# An antibody Fv against a Paenibacillus NlpC family hydrolase

The starting design was an antibody Fv set against a cell wall-associated NlpC family hydrolase from Paenibacillus. Everything said here about structure and binding was computed, not measured.

Target: MNQVLGTPYLWGGTTKAGFDCSGFILYVLKKFNVDDLPRTSQSQAKVGTPVAKENLRSGDLVFFNTFGNGISHAGIYLGDDQFAHSSSSKGVSISKLSERYYKDRYVTARRVVDKESYLSMVN

Starting design: VH: EVQLVESGGGLVQPGGSLRLSCSASGFTFDNNSLHWVRQVPGKGLVWISFTNINYDNIAYADSVRGRFIISRDNAKNTLYLEMNNLRGEDTAVYYCARLGSYLDDWGQGTLVTVSS VL: DIQLTQSPDSLAVSLGERATINCKSSQSLTHDDDIPNFLNWYQQRPGQPPRLLIHWASTRASGVPDRFSGSGFGTDFTLTITSLQAEDVAIYYCQQTLYRPYTFGQGTKLEIK

In silico complex, binder last:
């Protein structure tokens, strides 16, 4: 996770050269045996198992409606109110779910990482 | 073509209740956040309430909190506003809207008059 | 709550001339001091619902003529209408969408002189 911090945002990007929001998720989760995710954040928000906000764990996907017209942004929950994402202004960075901007735009979360991969992720 | 059509407005006494409906067509209703905005005749626009796709993120202006309940029925492509304990200051045209920097769709409005 | 104050409250402008409407926010409308500014401009013609003109302070909505432009950053924003036309008679509102409640300015009435 930390090894890609500061990677610039790139529309359509899925590599260390640059990521868009959903491309960042594809890159990270491929390393944890999740390699069948859809390309867009809207489609990613429909896979896996829904997770209530209070039951979030590291590796869960979080989804936002940033512009009012559907899911348009996504990140990976890290625990402790934090999620990693590729933002258009900062590239790959860490933000808080409780920050007013993201709190207001939060839509849903999805669990796509199995228990074995989750344990390897946190250890 | 995107259409939003409000209904259910009318004359009501103070303390009364109304339920407004907004029928939507021409877009994927389930994927869109929806709003209620009102306008006192001859006055400016005032945002009232918002709901997102999954009902978990609902917001109200302070002037209506505790009295108005926003809801949506995705199977019927319909947004609702249940208005309780109505007051004179609630007299306005009520618009439903799909608001955002990317898309902007408004209904024609429905008038609610709260008068003794 | 973020408050938006428009100036002037009304103005009269001759056909073909320039109209300028200002909007001032009680706090910055940026999230990261970059792009975007979460400020919209709406037009409301008599008897009609509002219509989006500008979003993100300076981006024209689809179908909006080039004579409408927006500018500004942070707390101070401007809507400019060049070459004013008769159909531009309306009330104009700014709106912020950074934080709920999504507040509107009080409106600016534009008339033909």
């Amino acid at each position: 996770m930390n090894q890609v911090l500061g990677t610039p945002y790139l529309w359509g990007g899925t590599t260390k050269a640059g990521f868009d929001c959903s491309g960042f998720i594809l890159y990270v989760l491929k390393k944890f045996n999740v390699d069948d995710l859809p390309r867009t954040s809207q489609s990613q928000a429909k896979v896996g198992t829904p997770v209530a906000k209070e039951n979030l764990r590291s590796g869960d996907l979080v989804f936002f409606n940033t512009f009012g017209n559907g899911i348009s942004h996504a990140g990976i929950y890290l625990g402790d109110d934090q999620f990693a994402h590729s933002s258009s202004s900062k590239g790959v960075s860490i933000s808080k779910l409780s920050e007013r901007y993201y709190k207001d735009r939060y839509v849903t979360a999805r669990r796509v990482v199995d228990k074995e991969s989750y344990l390897s992720m946190v250890n | 073509e995107v259409q939003l059509v409000e209904s259910g407005g009318g004359l009501v006494q103070p303390g009364g209740s109304l339920r407004l409906s907004c029928s939507a067509s021409g877009f994927t209703f389930d994927n869109n956040s929806l709003h209620w905005v009102r306008q006192v005749p001859g006055k400016g626009l005032v945002w009232i309430s918002f709901t997102n796709i999954n009902y978990d993120n609902i917001a109200y202006a302070d002037s209506v909190r505790g009295r108005f309940i926003i809801s949506r029925d995705n199977a019927k492509n319909t947004l609702y506003l249940e208005m309780n304990n109505l007051r004179g200051e609630d007299t306005a045209v009520y618009y439903c809207a799909r608001l955002g920097s990317y898309l902007d769709d408004w209904g024609q409005g429905t008038l609610v008059t709260v008068s003794s | 709550d973020i408050q938006l104050t428009q100036s002037p409250d009304s103005l009269a402008v001759s056909l073909g001339e320039r109209a300028t409407i200002n909007c001032k926010s009680s706090q910055s409308l940026t999230h990261d001091d970059d792009i975007p500014n979460f400020l919209n401009w709406y037009q409301q013609r008599p008897g009609q619902p509002p219509r989006l003109l500008i979003h993100w302070a300076s981006t024209r909505a689809s179908g909006v003529p080039d004579r409408f432009s927006g500018s500004g950053f942070g707390t101070d924003f401007t809507l400019t209408i060049t070459s004013l036309q008769a159909e531009d008679v309306a009330i104009y509102y700014c709106q912020q969408t950074l934080y709920r409640p999504y507040t509107f300015g009080q409106g600016t009435k534009l008339e033909i002189k």

HC and LC mark the antibody's heavy and light chains, each numbered sequentially. The HC loops lay along the target's N65–G70 loop and reached the backbone of its Y106 and V107. The LC loops covered the target's R100–R105 helix, with LC H31, F38, L98 and Y99 gathered around target Y101. Each step was compared with the baseline, the best design up to that point.

## The light-chain loops and the helix

Step 1 combined S to T at HC position 33, D to E at LC position 32 and R to I at LC position 100. Together they were predicted to stabilize the complex and became the baseline. LC D32 had only grazed target S89 and K90, whereas the longer glutamate formed a salt bridge with K90 and a backbone hydrogen bond to S89. LC I100 added a backbone bond to target D104. HC T33 kept the bond to target N65, though the backbone bond with G68 was absent in this model. No single mutation could be credited.

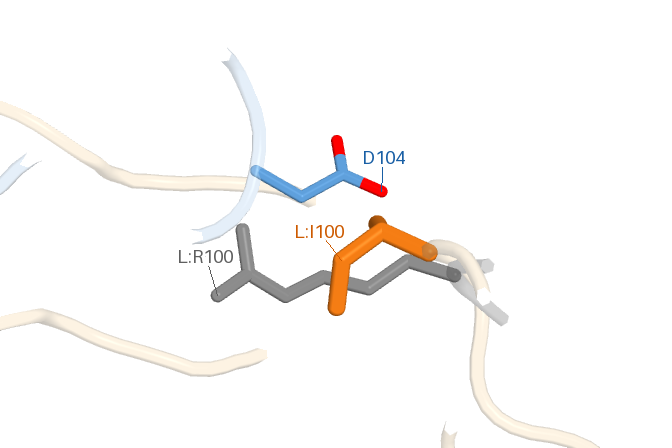
R to I at LC position 100 beside target D104, with the old side chain gray, the new one orange and target residues blue. The close-ups each come from a single predicted structure, whose polar contacts are dashed; only those that persist from model to model count as bonds in the text.

In step 2, T to I at HC position 33 and L to F at LC position 98 left predicted stability about unchanged, and neither was kept. Isoleucine, lacking a hydroxyl, traded the bond to target N65 for contact with V107. Like leucine, LC F98 lay against target Y101 and bonded to R105 through its backbone.

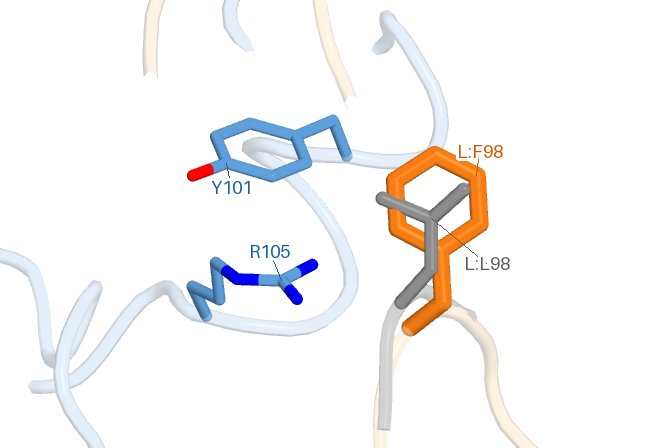
L to F at LC position 98, with target Y101 and R105.

Step 3 paired D to A at LC position 34 with I to S at LC position 100. This pair was predicted to stabilize the complex and was carried forward. LC A34 gave up aspartate's contacts with target F67 and Y101 and made a backbone bond to S89. LC S100 kept its backbone bonds and added a side-chain bond to target D104, which also gained contacts from LC Y102 and HC F50. A small hydroxyl plausibly suited that carboxylate better than a hydrocarbon did.

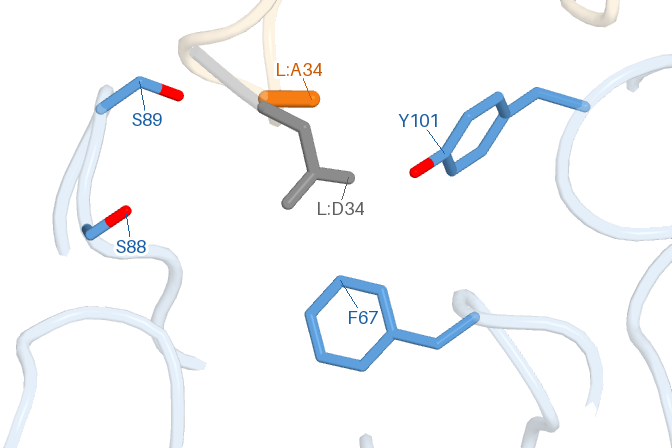
D to A at LC position 34, with target F67, S89 and Y101.

## Around target S89 and Y101

Step 4 introduced L to M at HC position 34, A to T at LC position 34 and Y to E at LC position 99. The set was predicted to destabilize the complex and was dropped. HC position 34 made no lasting target contact either way. LC T34 touched target S89 without the backbone bond, and neighboring LC D33 lost its hold on S87, S89 and S95. LC E99 retained contact with target R100 but not Y101.

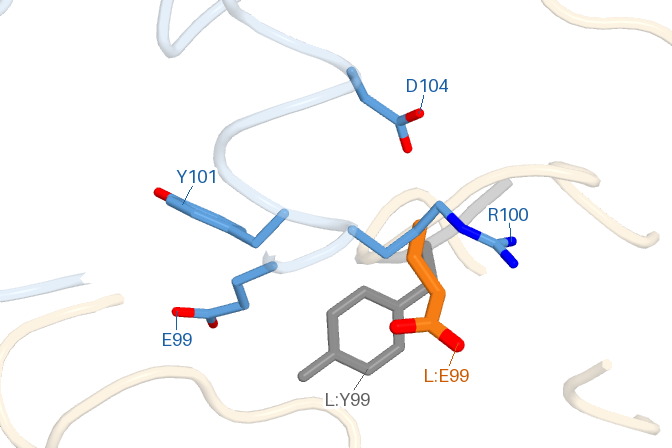
Y to E at LC position 99, with target R100 and Y101.

N to D at HC position 31 and A to T at LC position 34, in step 5, were predicted to destabilize the complex. HC D31 lost the backbone bond with target G70, and HC I53 lost contact with N65 and G70. LC T34 rested against target Y101 instead of bonding to S89, suggesting that a branched side chain shifted this loop.

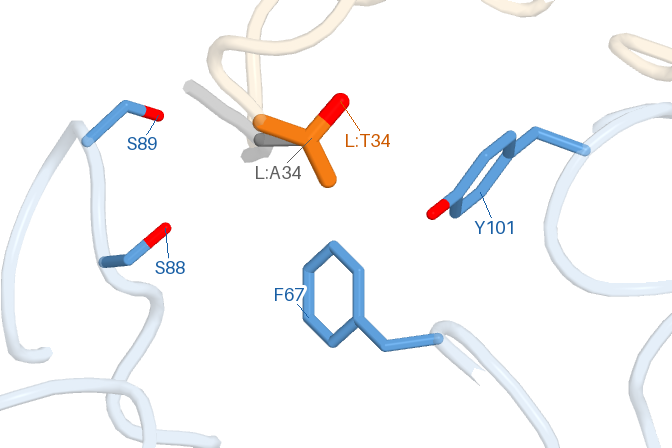
A to T at LC position 34, with target S89 and Y101.

Step 6 made three LC mutations: A to T at position 34, F to Y at position 38 and Y to E at position 99. The prediction was a destabilized complex. LC Y38 gained a hydrogen bond to target Y101, and LC E99 a salt bridge with target R100. These apparently did not repay the loss of LC Y99's ring against Y101, the S89 bond at LC position 34 and several LC D33 contacts.

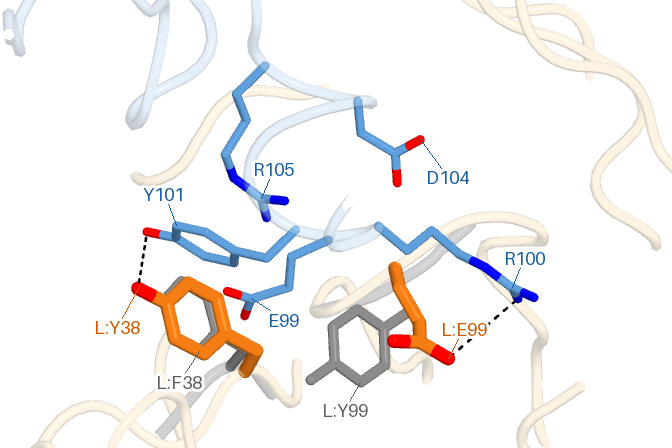
Y to E at LC position 99 and F to Y at LC position 38, with target R100 and Y101.

For step 7, N to D at HC position 57, Y to E at LC position 99 and S to Y at LC position 100 were predicted to destabilize the complex. HC N57 had bonded to the backbone of target K103, D104 and Y106. Aspartate lost those bonds, probably because it cannot donate to carbonyl oxygens as an amide can. LC E99 again exchanged target Y101 for a salt bridge, and LC Y100 lacked serine's side-chain bond to D104.

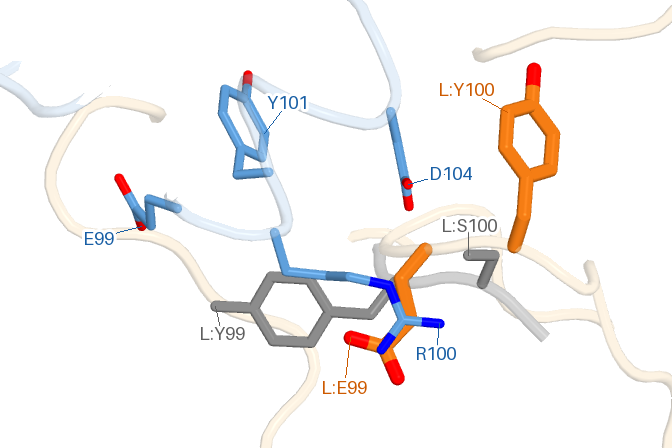
Y to E at LC position 99 and S to Y at LC position 100, with target R100, Y101 and D104.

Step 8 changed I to V at LC position 35 and F to S at LC position 38, which was predicted to destabilize the complex. The smaller side chains let go of target S89 and Y101, respectively. LC A34 now touched Y101, and both it and LC D33 lost their backbone bonds to S89. The bulkier residues may have held the loop in place.

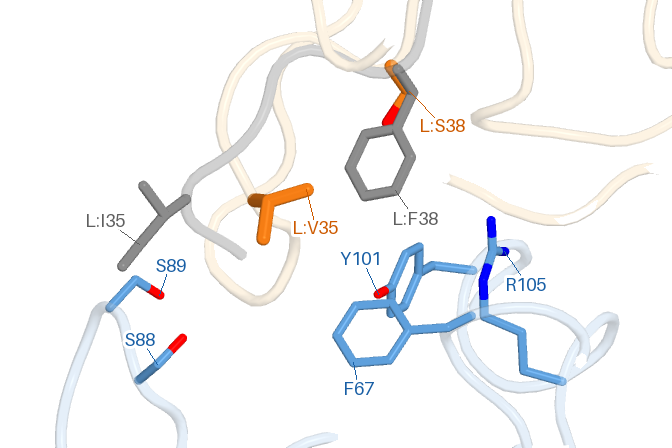
I to V at LC position 35 and F to S at LC position 38, with target S89 and Y101.

## The F67 loop, K90 and D104 of the target

With S to T at HC position 101 and F to Y at LC position 38, step 9 was predicted neither to stabilize nor to destabilize the complex, so the baseline stood. Threonine preserved serine's hydroxyl and its bonds to the target F67 backbone. Tyrosine kept a ring against target Y101, and its added hydrogen bond brought no evident gain.

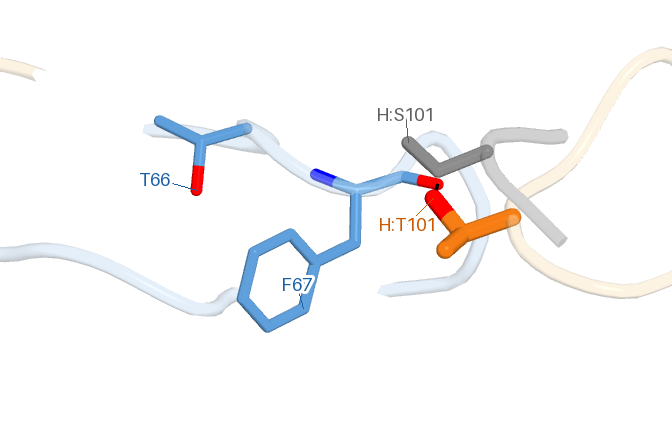
S to T at HC position 101, with target T66 and F67.

Step 10, E to D at LC position 32 with S to P at LC position 100, was predicted to destabilize the complex greatly. The shorter aspartate still touched target K90 but lost the salt bridge. Proline, having neither a hydroxyl nor a backbone NH, lost serine's bonds to target D104. HC F50 and LC Y102 lost D104 as well.

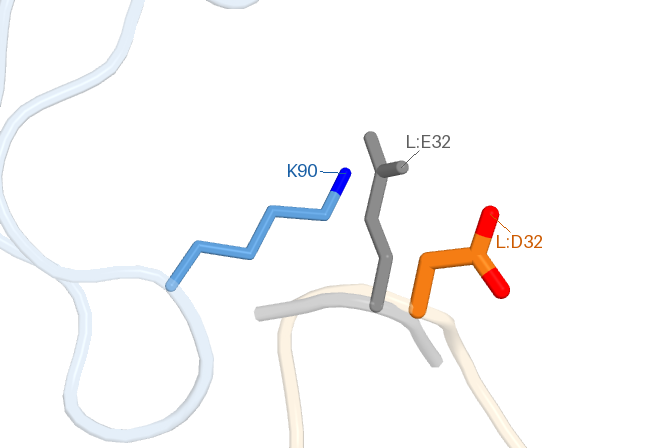
E to D at LC position 32, with target K90.

Destabilization was predicted for step 11, N to R at HC position 31 with S to E at LC position 100. Both kept their backbone bonds but brought like charges together, a likely cost: HC R31 lay near target K46, and LC E100 near target D104. HC S101 also lost part of its grip on target F67.

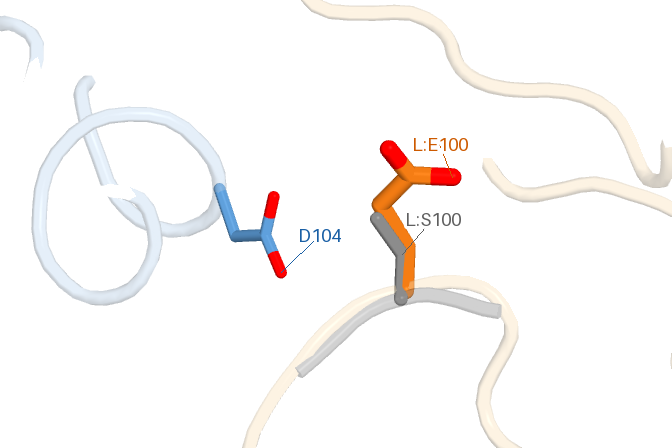
S to E at LC position 100, with target D104.

Step 12 brought together N to T at HC position 32, N to F at HC position 54 and S to K at LC position 100. The complex was predicted to be strongly destabilized. HC T32 lost target N69. HC F54 lay against target I71, V107 and T108 but gave up asparagine's bond to the V107 backbone, and HC N31 lost its bond with G70. Despite its positive charge, LC K100 bonded to the backbone of target D104 and formed no salt bridge.

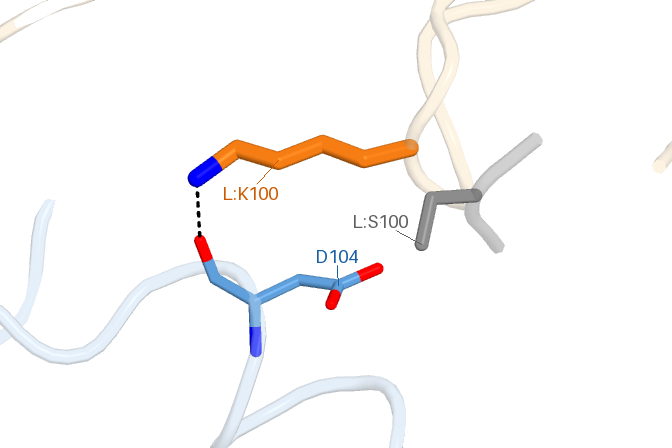
S to K at LC position 100, with target D104.

In step 13, T to S at LC position 97 and S to P at LC position 100 were predicted to destabilize the complex. LC S97 preserved the backbone bond to target R105, while proline again stripped away the bonds to D104. The setback was smaller than in step 10, hinting that the K90 salt bridge, retained here, mattered.

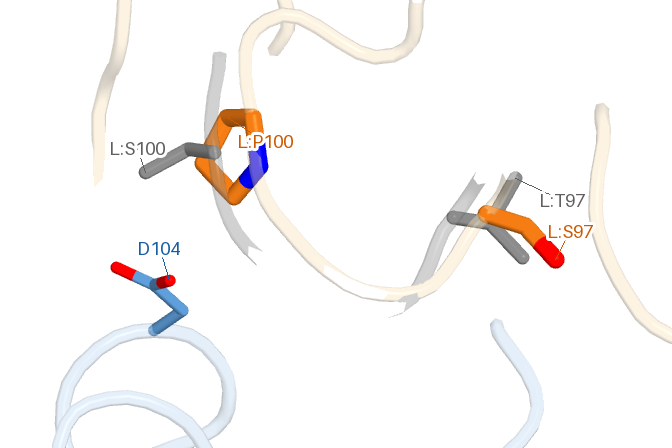
S to P at LC position 100 and T to S at LC position 97, with target D104.

Step 14 tested S to V at HC position 101 and F to V at LC position 38, a pair predicted to destabilize the complex. HC V101 resembled the tolerated threonine in shape but had no hydroxyl for the target F67 backbone. LC V38 fell short of target Y101, and LC A34 again exchanged its S89 bond for contact with Y101.

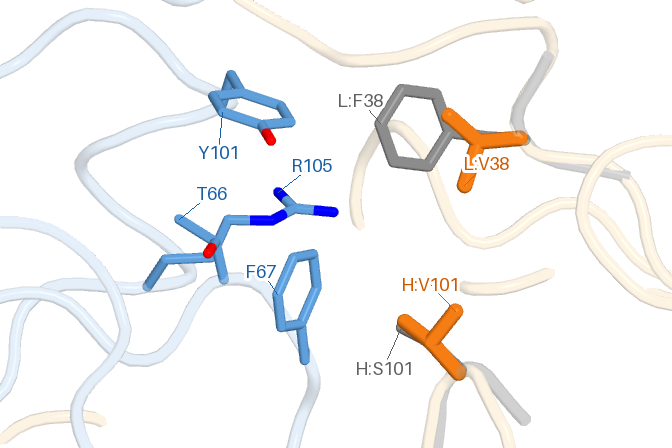
S to V at HC position 101 and F to V at LC position 38, with target F67 and Y101.

## What the target wants

The best design came from step 3 and carried HC T33 with LC E32, A34 and S100. It was predicted to form a far more stable complex than the starting design, with moderate confidence in the modelled interface.

Final design: VH: EVQLVESGGGLVQPGGSLRLSCSASGFTFDNNTLHWVRQVPGKGLVWISFTNINYDNIAYADSVRGRFIISRDNAKNTLYLEMNNLRGEDTAVYYCARLGSYLDDWGQGTLVTVSS VL: DIQLTQSPDSLAVSLGERATINCKSSQSLTHEDAIPNFLNWYQQRPGQPPRLLIHWASTRASGVPDRFSGSGFGTDFTLTITSLQAEDVAIYYCQQTLYSPYTFGQGTKLEIK

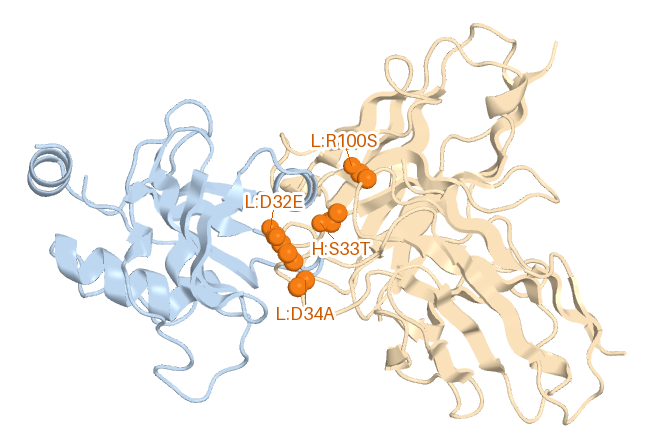
The final complex, with the target pale blue, the binder pale orange and side chains that differ from the start as orange spheres.

Because mutations came in groups, individual preferences remain inferences. The predictions favor serine at LC position 100 for target D104, and glutamate at LC position 32, long enough to pair with target K90. They favor alanine at LC position 34, with LC D33 and I35 also engaging target S89, and aromatic rings at LC positions 38 and 99 against target Y101. On the HC, they favor a small hydroxyl residue at position 101 for the target F67 backbone, and asparagines at positions 31, 32, 54 and 57 along the target's loop and backbone edges.

The predictions disfavor proline, bulk or charge at LC position 100, threonine at LC position 34, small residues at LC position 38, and like charges near target D104 or K46. New contacts did not appear to make up for a lost ring against Y101 or lost hydrogen bonds to the target's backbone.